The chemical problem at this site is to cover a greasy patch while satisfying the polar groups around it. The target is a GNAT family acetyltransferase from Acaryochloris marina, and the site combines nonpolar side chains from its strands and a helix with a rim of charged residues and backbone groups. Every structure and outcome described here is a model prediction, not a measurement.

Target sequence: MRPAVGGDVEALFSIHRSAMHEYVDRIWGWDDDWQQNQFFKDFNLLNHCLAICKVDEPVGFVCFQSGPDAILIRTIELAKDYQGRGIANALFEQLIDVSEDSGKSIQLQVFKINDRARCLYERLGFVVIGQTEYHYQMEFRA

Starting minibinder, 87 residues: SKELKILENFLNNVIYNIKKGPDDFETVKDFLYLLYSEEKKILKKHPEKADEFAEILNSEAKKYVKDEKLQKKYIDLFKKVFEKVKK

Folding the sequences together gives this model.
Amino acid sequence: MRPAVGGDVEALFSIHRSAMHEYVDRIWGWDDDWQQNQFFKDFNLLNHCLAICKVDEPVGFVCFQSGPDAILIRTIELAKDYQGRGIANALFEQLIDVSEDSGKSIQLQVFKINDRARCLYERLGFVVIGQTEYHYQMEFRA
Amino acid sequence: SKELKILENFLNNVIYNIKKGPDDFETVKDFLYLLYSEEKKILKKHPEKADEFAEILNSEAKKYVKDEKLQKKYIDLFKKVFEKVKK
Repeated sequence: MRPAVGGDVEALFSIHRSAMHEYVDRIWGWDDDWQQNQFFKDFNLLNHCLAICKVDEPVGFVCFQSGPDAILIRTIELAKDYQGRGIANALFEQLIDVSEDSGKSIQLQVFKINDRARCLYERLGFVVIGQTEYHYQMEFRA
Repeated sequence: SKELKILENFLNNVIYNIKKGPDDFETVKDFLYLLYSEEKKILKKHPEKADEFAEILNSEAKKYVKDEKLQKKYIDLFKKVFEKVKK
């Protein structure tokens, strides 16, 4: 892993489109120009994003922000071709190690219609702690 | 060597993250632990780098972090992390 930089932003948006298009399209309809502009704005506001690379090419990314009690995962996405290969499990094992070392919980949101991701998080030990209109809020506590 | 290049990249990645958000101590801390978790096997093969890396990171924190109390938190963090490298 390495920090995501400005030169990565188009590659990361391509990953974001690949990972999220199905869910966003079903809920609101996908507008590629709007989604791209919003992603670029969000990327410029996020200070701490990690690119997950295969031979220097991003295949996924994670953006998070921490408080004293919790690590908030803002985004965790893998390119479609790299899903189902244990990469997400390996990343979450590393995040669980950080949670144990820091004494912080890990929090994330998942689309209510994304049953696969929710089931993965439950198998990893996350529990639902709340919800919004379109998302479950989930927490892992070491 | 290839391992020394990996360690140089690790150090530069930590420095970049400090520069990006020097006042966001809790996130920089967890970012460091995540990168450490990834490279800890190689770092532990090179315990002679621990003091060198801690000194470089202390200097970078003093450069970008204005609050002296926050600087101390960074210095203590780097000491704690790189003592793990030395055992």

The binder lays its second helix across the site, with Phe31 and Leu34 on the patch and Glu26 and Asp30 paired with the target's Lys104. Its first helix lies by the target's Pro3 and His48. Each design is made from the best so far, called the reference.

## Design 1: position 35

For p.Leu35Glu, the predicted verdict is strongly detrimental. The binder's Leu35, on helix 2, only grazes the target's Met1, and with glutamate there is no reliable docking arrangement. A charge beside the nonpolar patch is probably costly to strip of water.

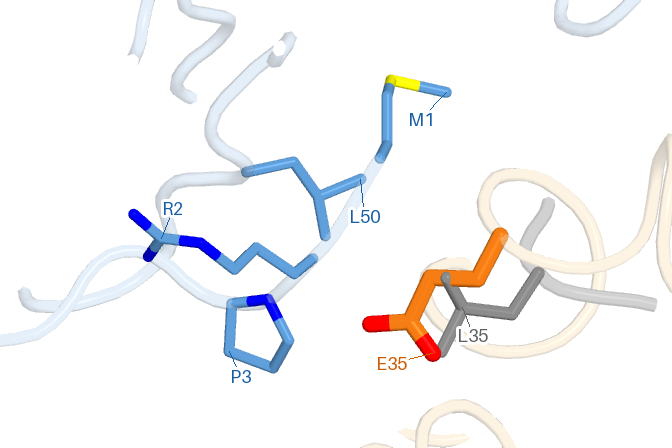
The p.Leu35Glu edit near target Met1, Pro3 and Leu50, with the old side chain gray, the new one orange and target residues blue. Dashes in these pictures mark polar contacts in a single prediction; some don't hold up in repeat predictions, and the text doesn't count them.

## Design 2: position 31

Next to the reference, p.Phe31Tyr is predicted to bind better. Phenylalanine rests on the target's Pro3, Leu50 and Phe64. Tyrosine keeps the latter two, trades Pro3 for His48, and hydrogen-bonds to the backbone of His48 and Phe64. The hydroxyl likely adds a polar anchor while the ring still covers the patch. The binder's Leu35 also reaches target Leu50. This becomes the reference.

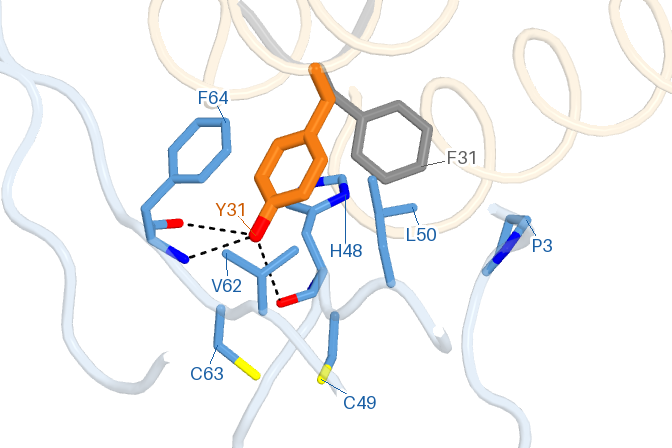
The p.Phe31Tyr edit with target His48, Leu50 and Phe64.

## Design 3: position 35

The p.Leu35Asp variant should bind much less tightly than the reference. Leucine now lies against the target's Leu50, whereas aspartate leaves the model without a credible complex. Both acids fare badly here, suggesting that this greasy edge rejects negative charge.

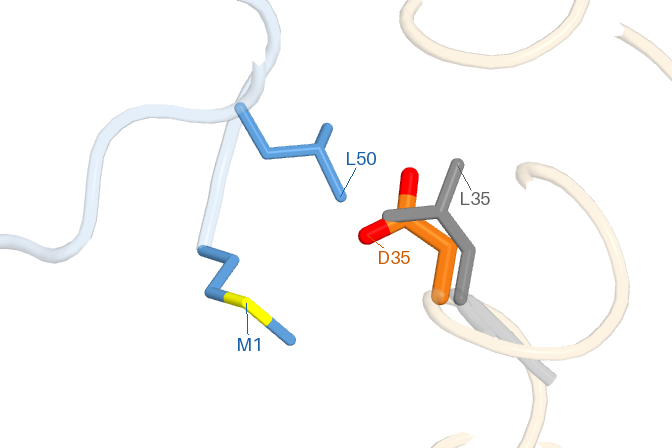
The p.Leu35Asp edit with target Met1 and Leu50.

## Design 4: positions 13 and 17

The p.Asn13Asp + p.Asn17Arg variant loses predicted affinity. On helix 1, Asp13 keeps the target's Pro3 but gives up Arg2. Arg17 retains the hydrogen bond to target His48, leans on that residue and bonds to the Cys49 backbone, while binder Leu35 leaves Leu50. These mixed changes do not clearly explain the decline, and neither edit can be blamed alone.

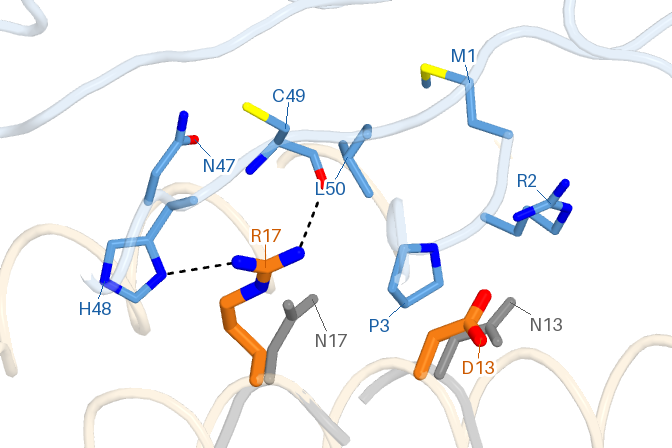
The p.Asn13Asp + p.Asn17Arg edits with target Arg2, Pro3, His48 and Cys49.

## Design 5: position 26

With p.Glu26Ile, modelled binding is far weaker than that of the reference. The glutamate, on helix 2, lies along the target's Ser66, Gly67 and Pro68 and forms a salt bridge with Lys104. Isoleucine yields no dependable placement, plausibly because it cannot supply that charge pairing.

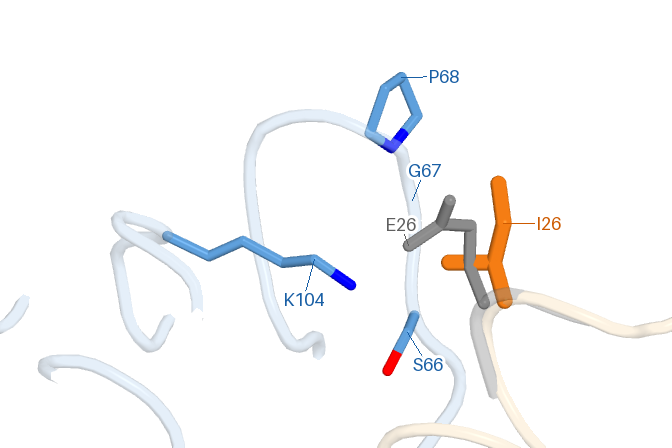
The p.Glu26Ile edit with target Ser66, Gly67, Pro68 and Lys104.

## Design 6: position 34

The computed verdict on p.Leu34Phe is beneficial. Like leucine, phenylalanine meets the target's Met1, Leu50, Leu95 and Val98, but it exchanges polar Gln94 for Phe64. The larger ring seems to fill this hydrophobic hollow more fully. Binder Tyr31 gains a hydrogen bond to the target's Cys49 backbone, although some peripheral contacts lapse. The reference now carries Tyr31 and Phe34.

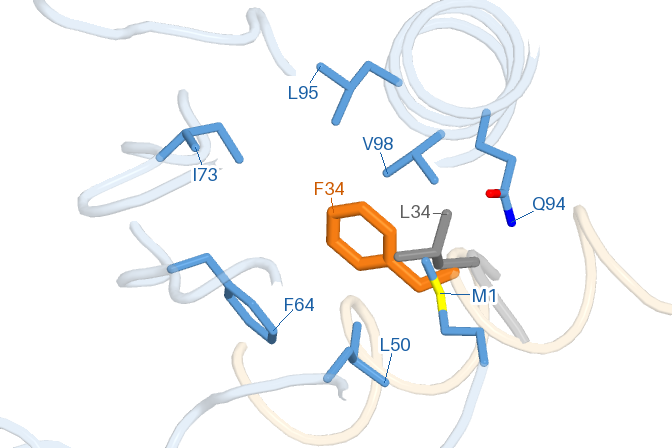
The p.Leu34Phe edit with target Met1, Leu50, Phe64, Leu95 and Val98.

## Design 7: position 29

Compared with the reference, p.Lys29Leu is expected to bind far worse. The binder's Lys29, on helix 2, sits near the target's Lys104, so removing a like charge might seem helpful. Yet no convincing complex forms, which the contacts do not explain.

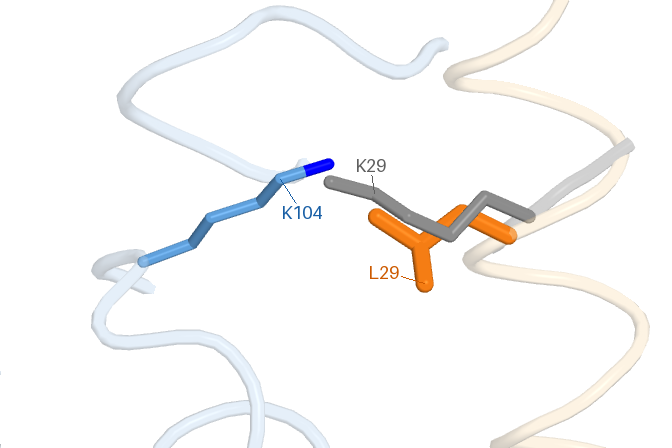
The p.Lys29Leu edit with target Lys104.

## Design 8: positions 30 and 33

The p.Asp30Glu + p.Tyr33Phe variant should bind less tightly than the reference. Glu30 preserves aspartate's hydrogen bond to the target's Ser66 and salt bridge to Lys104, though it no longer nestles against that lysine. Phe33 touches target Val98, Asp101 and Ser102, just as tyrosine does. The longer acid or the missing hydroxyl could be responsible; this pair cannot tell us which.

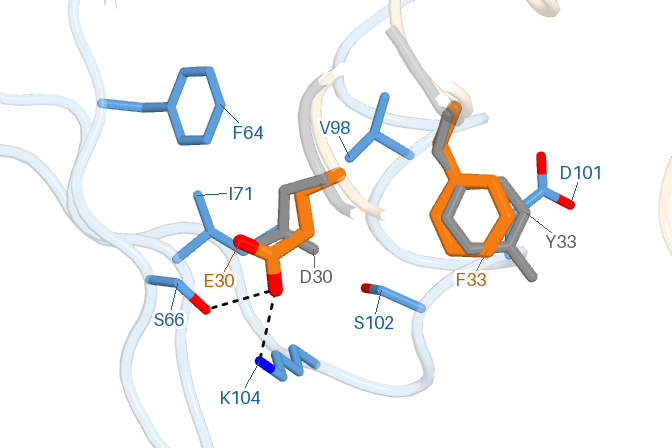
The p.Asp30Glu + p.Tyr33Phe edits with target Ser66, Val98, Asp101 and Lys104.

## Design 9: position 29

For p.Lys29Met, predicted binding falls far below that of the reference. Methionine resembles lysine in shape and removes the like charge near target Lys104, but the model again cannot place the binder confidently. Perhaps the charge matters to the binder's own helix, something these contacts cannot show.

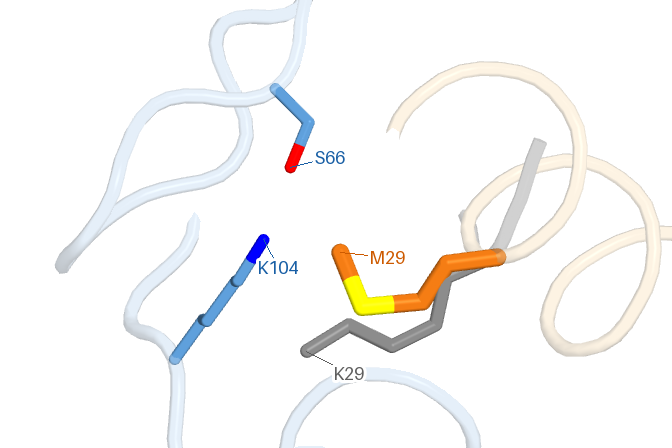
The p.Lys29Met edit with target Ser66 and Lys104.

## Design 10: positions 13 and 27

The p.Asn13Tyr + p.Thr27Val variant gains affinity in the prediction. Tyr13 covers the target's Arg2 as well as Pro3, where asparagine reaches only Pro3. Val27, on helix 2, keeps threonine's contact with target His48 but loses Phe64. Binder Tyr31 regains Pro3, and Lys29 settles against target Lys104. Extra nonpolar surface may help, though the credit belongs to the pair. Both edits join the reference.

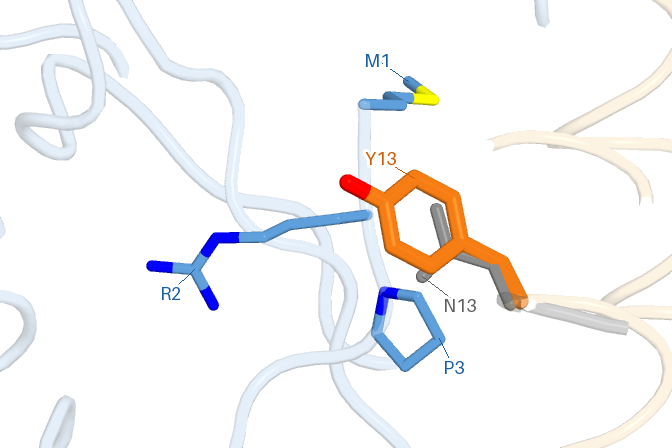
The p.Asn13Tyr edit with target Met1, Arg2 and Pro3.

## Design 11: positions 31 and 38

The model judges p.Tyr31Val + p.Glu38Ile strongly detrimental. Tyr31 spans the target's Pro3, His48, Leu50 and Phe64 and bonds to the Cys49 backbone; valine merely brushes Phe64. Ile38, further along helix 2, keeps target Met1 but lacks glutamate's hydrogen bond to Gln94. Binder Phe34 also loses target Val62 and Phe64. A gap in the central packing is a plausible cause, though neither edit is isolated.

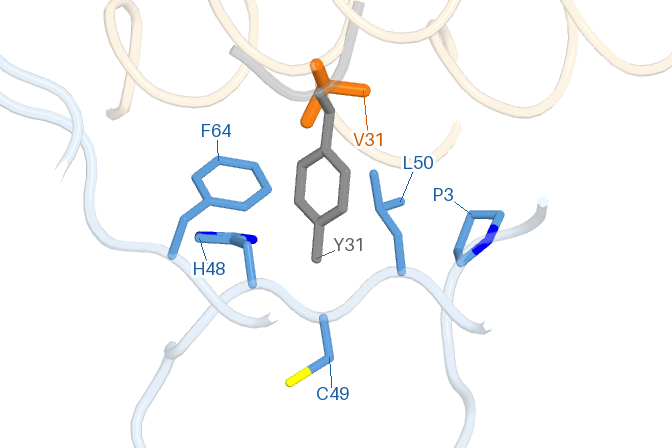
The p.Tyr31Val edit with target Pro3, His48, Cys49, Leu50 and Phe64.

## Design 12: position 31

Next to the reference, p.Tyr31Trp is predicted to bind worse. Tryptophan touches the same target residues, Pro3, His48, Leu50 and Phe64, but makes no hydrogen bond to the Cys49 backbone, and neighbouring binder residues lose some packing. Since phenylalanine also trails tyrosine, the position appears to reward a well-placed hydroxyl over ring size.

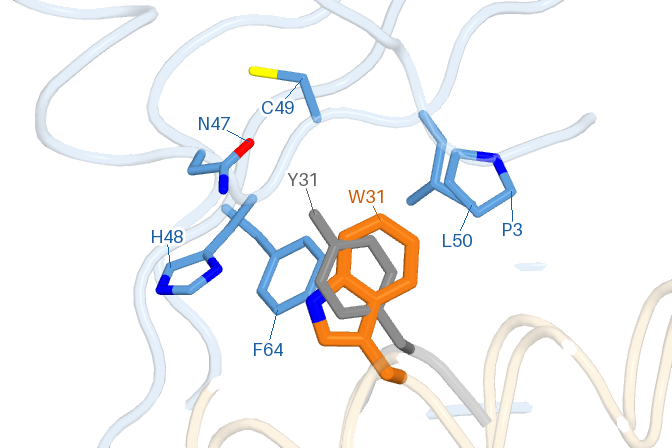
The p.Tyr31Trp edit with target Pro3, His48, Cys49, Leu50 and Phe64.

## Design 13: position 16

The p.Tyr16Phe variant should bind about as well as the reference. Either ring, on helix 1, rests on the target's Pro3, so this hydroxyl seems dispensable. New hydrogen bonds from binder Lys20 and Tyr31 to the target's Asn47 backbone bring no clear gain, and Tyr16 stays.

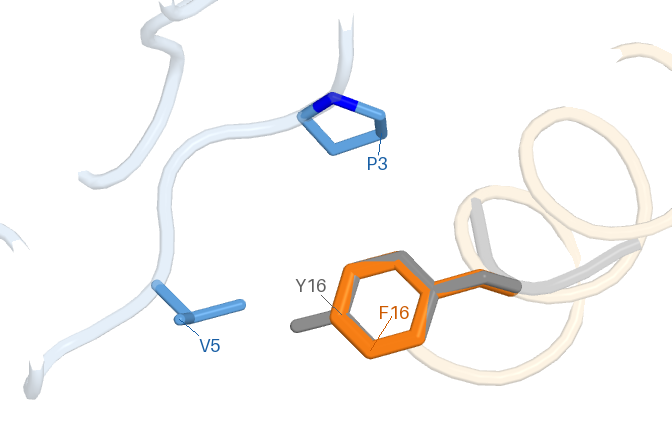
The p.Tyr16Phe edit with target Pro3 and Val5.

## Design 14: positions 27 and 36

The p.Val27Leu + p.Tyr36Lys variant loses a great deal of predicted affinity. In the reference, Val27 sits against the target's His48, while Tyr36, on helix 2, scarcely reaches Asp101. The variant has no trustworthy bound position. Crowding by leucine and loss of the ring are both possible causes.

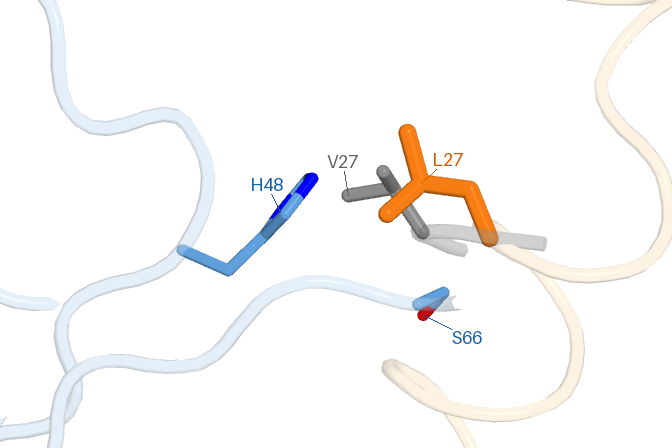
The p.Val27Leu edit with target His48 and Ser66.

## Design 15: positions 29 and 30

With p.Lys29Ala + p.Asp30Asn, computed binding is much weaker than that of the reference. Lys29 lies against the target's Lys104, and Asp30 bonds to Ser66 and pairs with that same lysine. The variant does not dock convincingly. Asparagine cannot form the salt bridge, but replacing Lys29 alone has already proved damaging, so either edit might suffice.

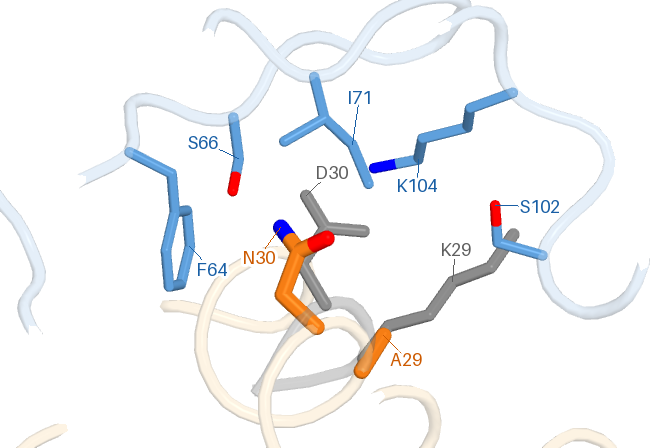
The p.Lys29Ala + p.Asp30Asn edits, laid onto the earlier design's pose, with target Phe64, Ser66, Ile71 and Lys104.

## Design 16: positions 30 and 38

The predicted effect of p.Asp30Lys + p.Glu38Asp is severely detrimental, with no reliable complex. Lys30 would put a positive charge where aspartate pairs with the target's Lys104, and Asp38 shortens the side chain that reaches target Met1 and Gln94. Charge reversal is the natural suspect, but it is not tested alone.

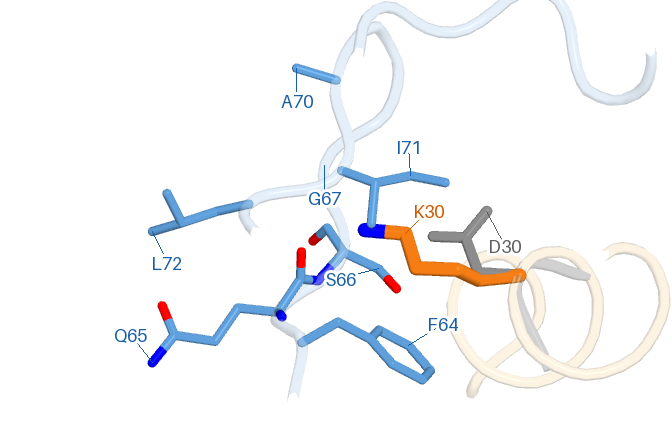
The p.Asp30Lys edit, laid onto the earlier design's pose, with target Phe64, Ser66 and Ile71.

## Design 17: position 36

Against the reference, p.Tyr36Arg is modelled to bind far worse. Arginine turns a glancing contact with the target's Asp101 into a salt bridge. Meanwhile, binder Glu26, Lys29 and Phe34 lose their packing on target Pro68, Lys104 and Val62, respectively. The helix may shift unfavorably, but the contacts hardly account for so large a drop. A new salt bridge is no guarantee of improvement.

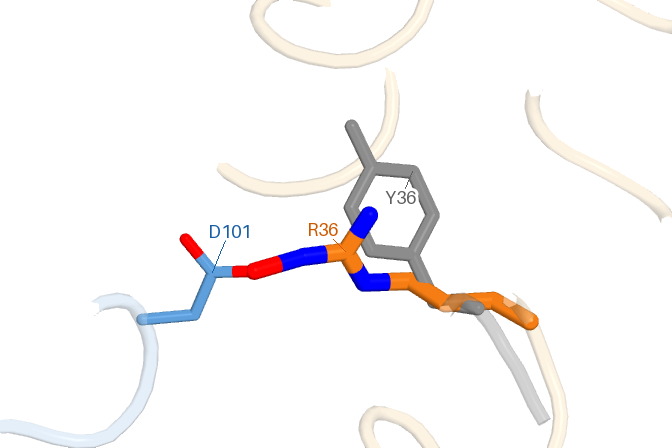
The p.Tyr36Arg edit with target Asp101.

## Design 18: position 38

The p.Glu38Ala variant should roughly match the reference in affinity. Alanine still touches the target's Met1 and gives up the hydrogen bond to Gln94, which evidently contributes little. That points, indirectly, toward positions 31 and 30 as the main trouble in designs 11 and 16. The reference keeps Glu38.

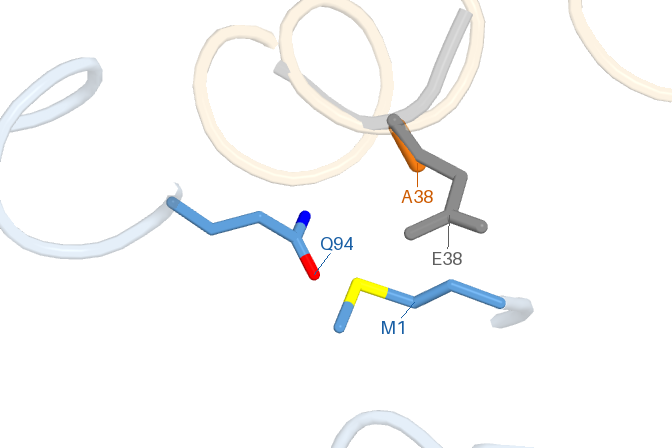
The p.Glu38Ala edit with target Met1 and Gln94.

## What the target wants

The best overall is design 10, carrying p.Asn13Tyr + p.Thr27Val + p.Phe31Tyr + p.Leu34Phe. It is predicted to bind far better than the starting binder, with a confidently modelled interface.

Final sequence: SKELKILENFLNYVIYNIKKGPDDFEVVKDYLYFLYSEEKKILKKHPEKADEFAEILNSEAKKYVKDEKLQKKYIDLFKKVFEKVKK

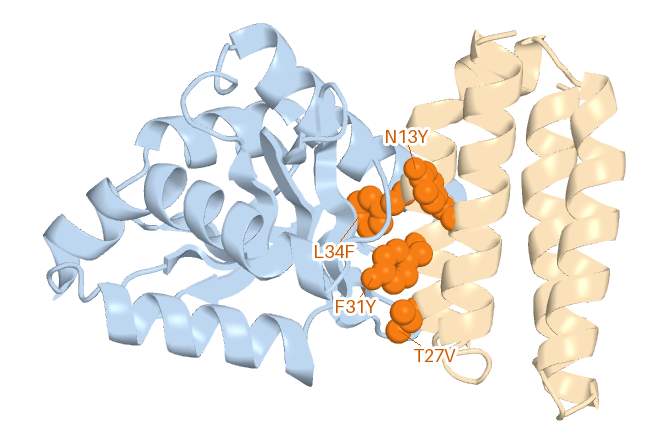
The final complex, with the target pale blue, the binder pale orange and the side chains that differ from the start as orange spheres.

The predictions favor an aromatic centre on the binder's second helix: tyrosine at 31, whose hydroxyl can reach the target's strand backbone, and phenylalanine at 34, in the hollow around target Leu50, Phe64, Leu95 and Val98. Beside them, they favor leucine at 35 over either acid. At the rim they favor Glu26 and Asp30 facing the target's Lys104, although the evidence for Asp30 comes only from paired edits. Binder Tyr13 and Val27 are favored as a pair, over the target's Arg2, Pro3 and His48.

Binder position 16 tolerates phenylalanine and position 38 tolerates alanine. The predictions argue against shrinking or enlarging Tyr31, replacing Glu26 or Lys29 with a nonpolar residue, and putting a positive charge in place of Tyr36, even though Lys29 and Tyr36 look expendable from their contacts alone.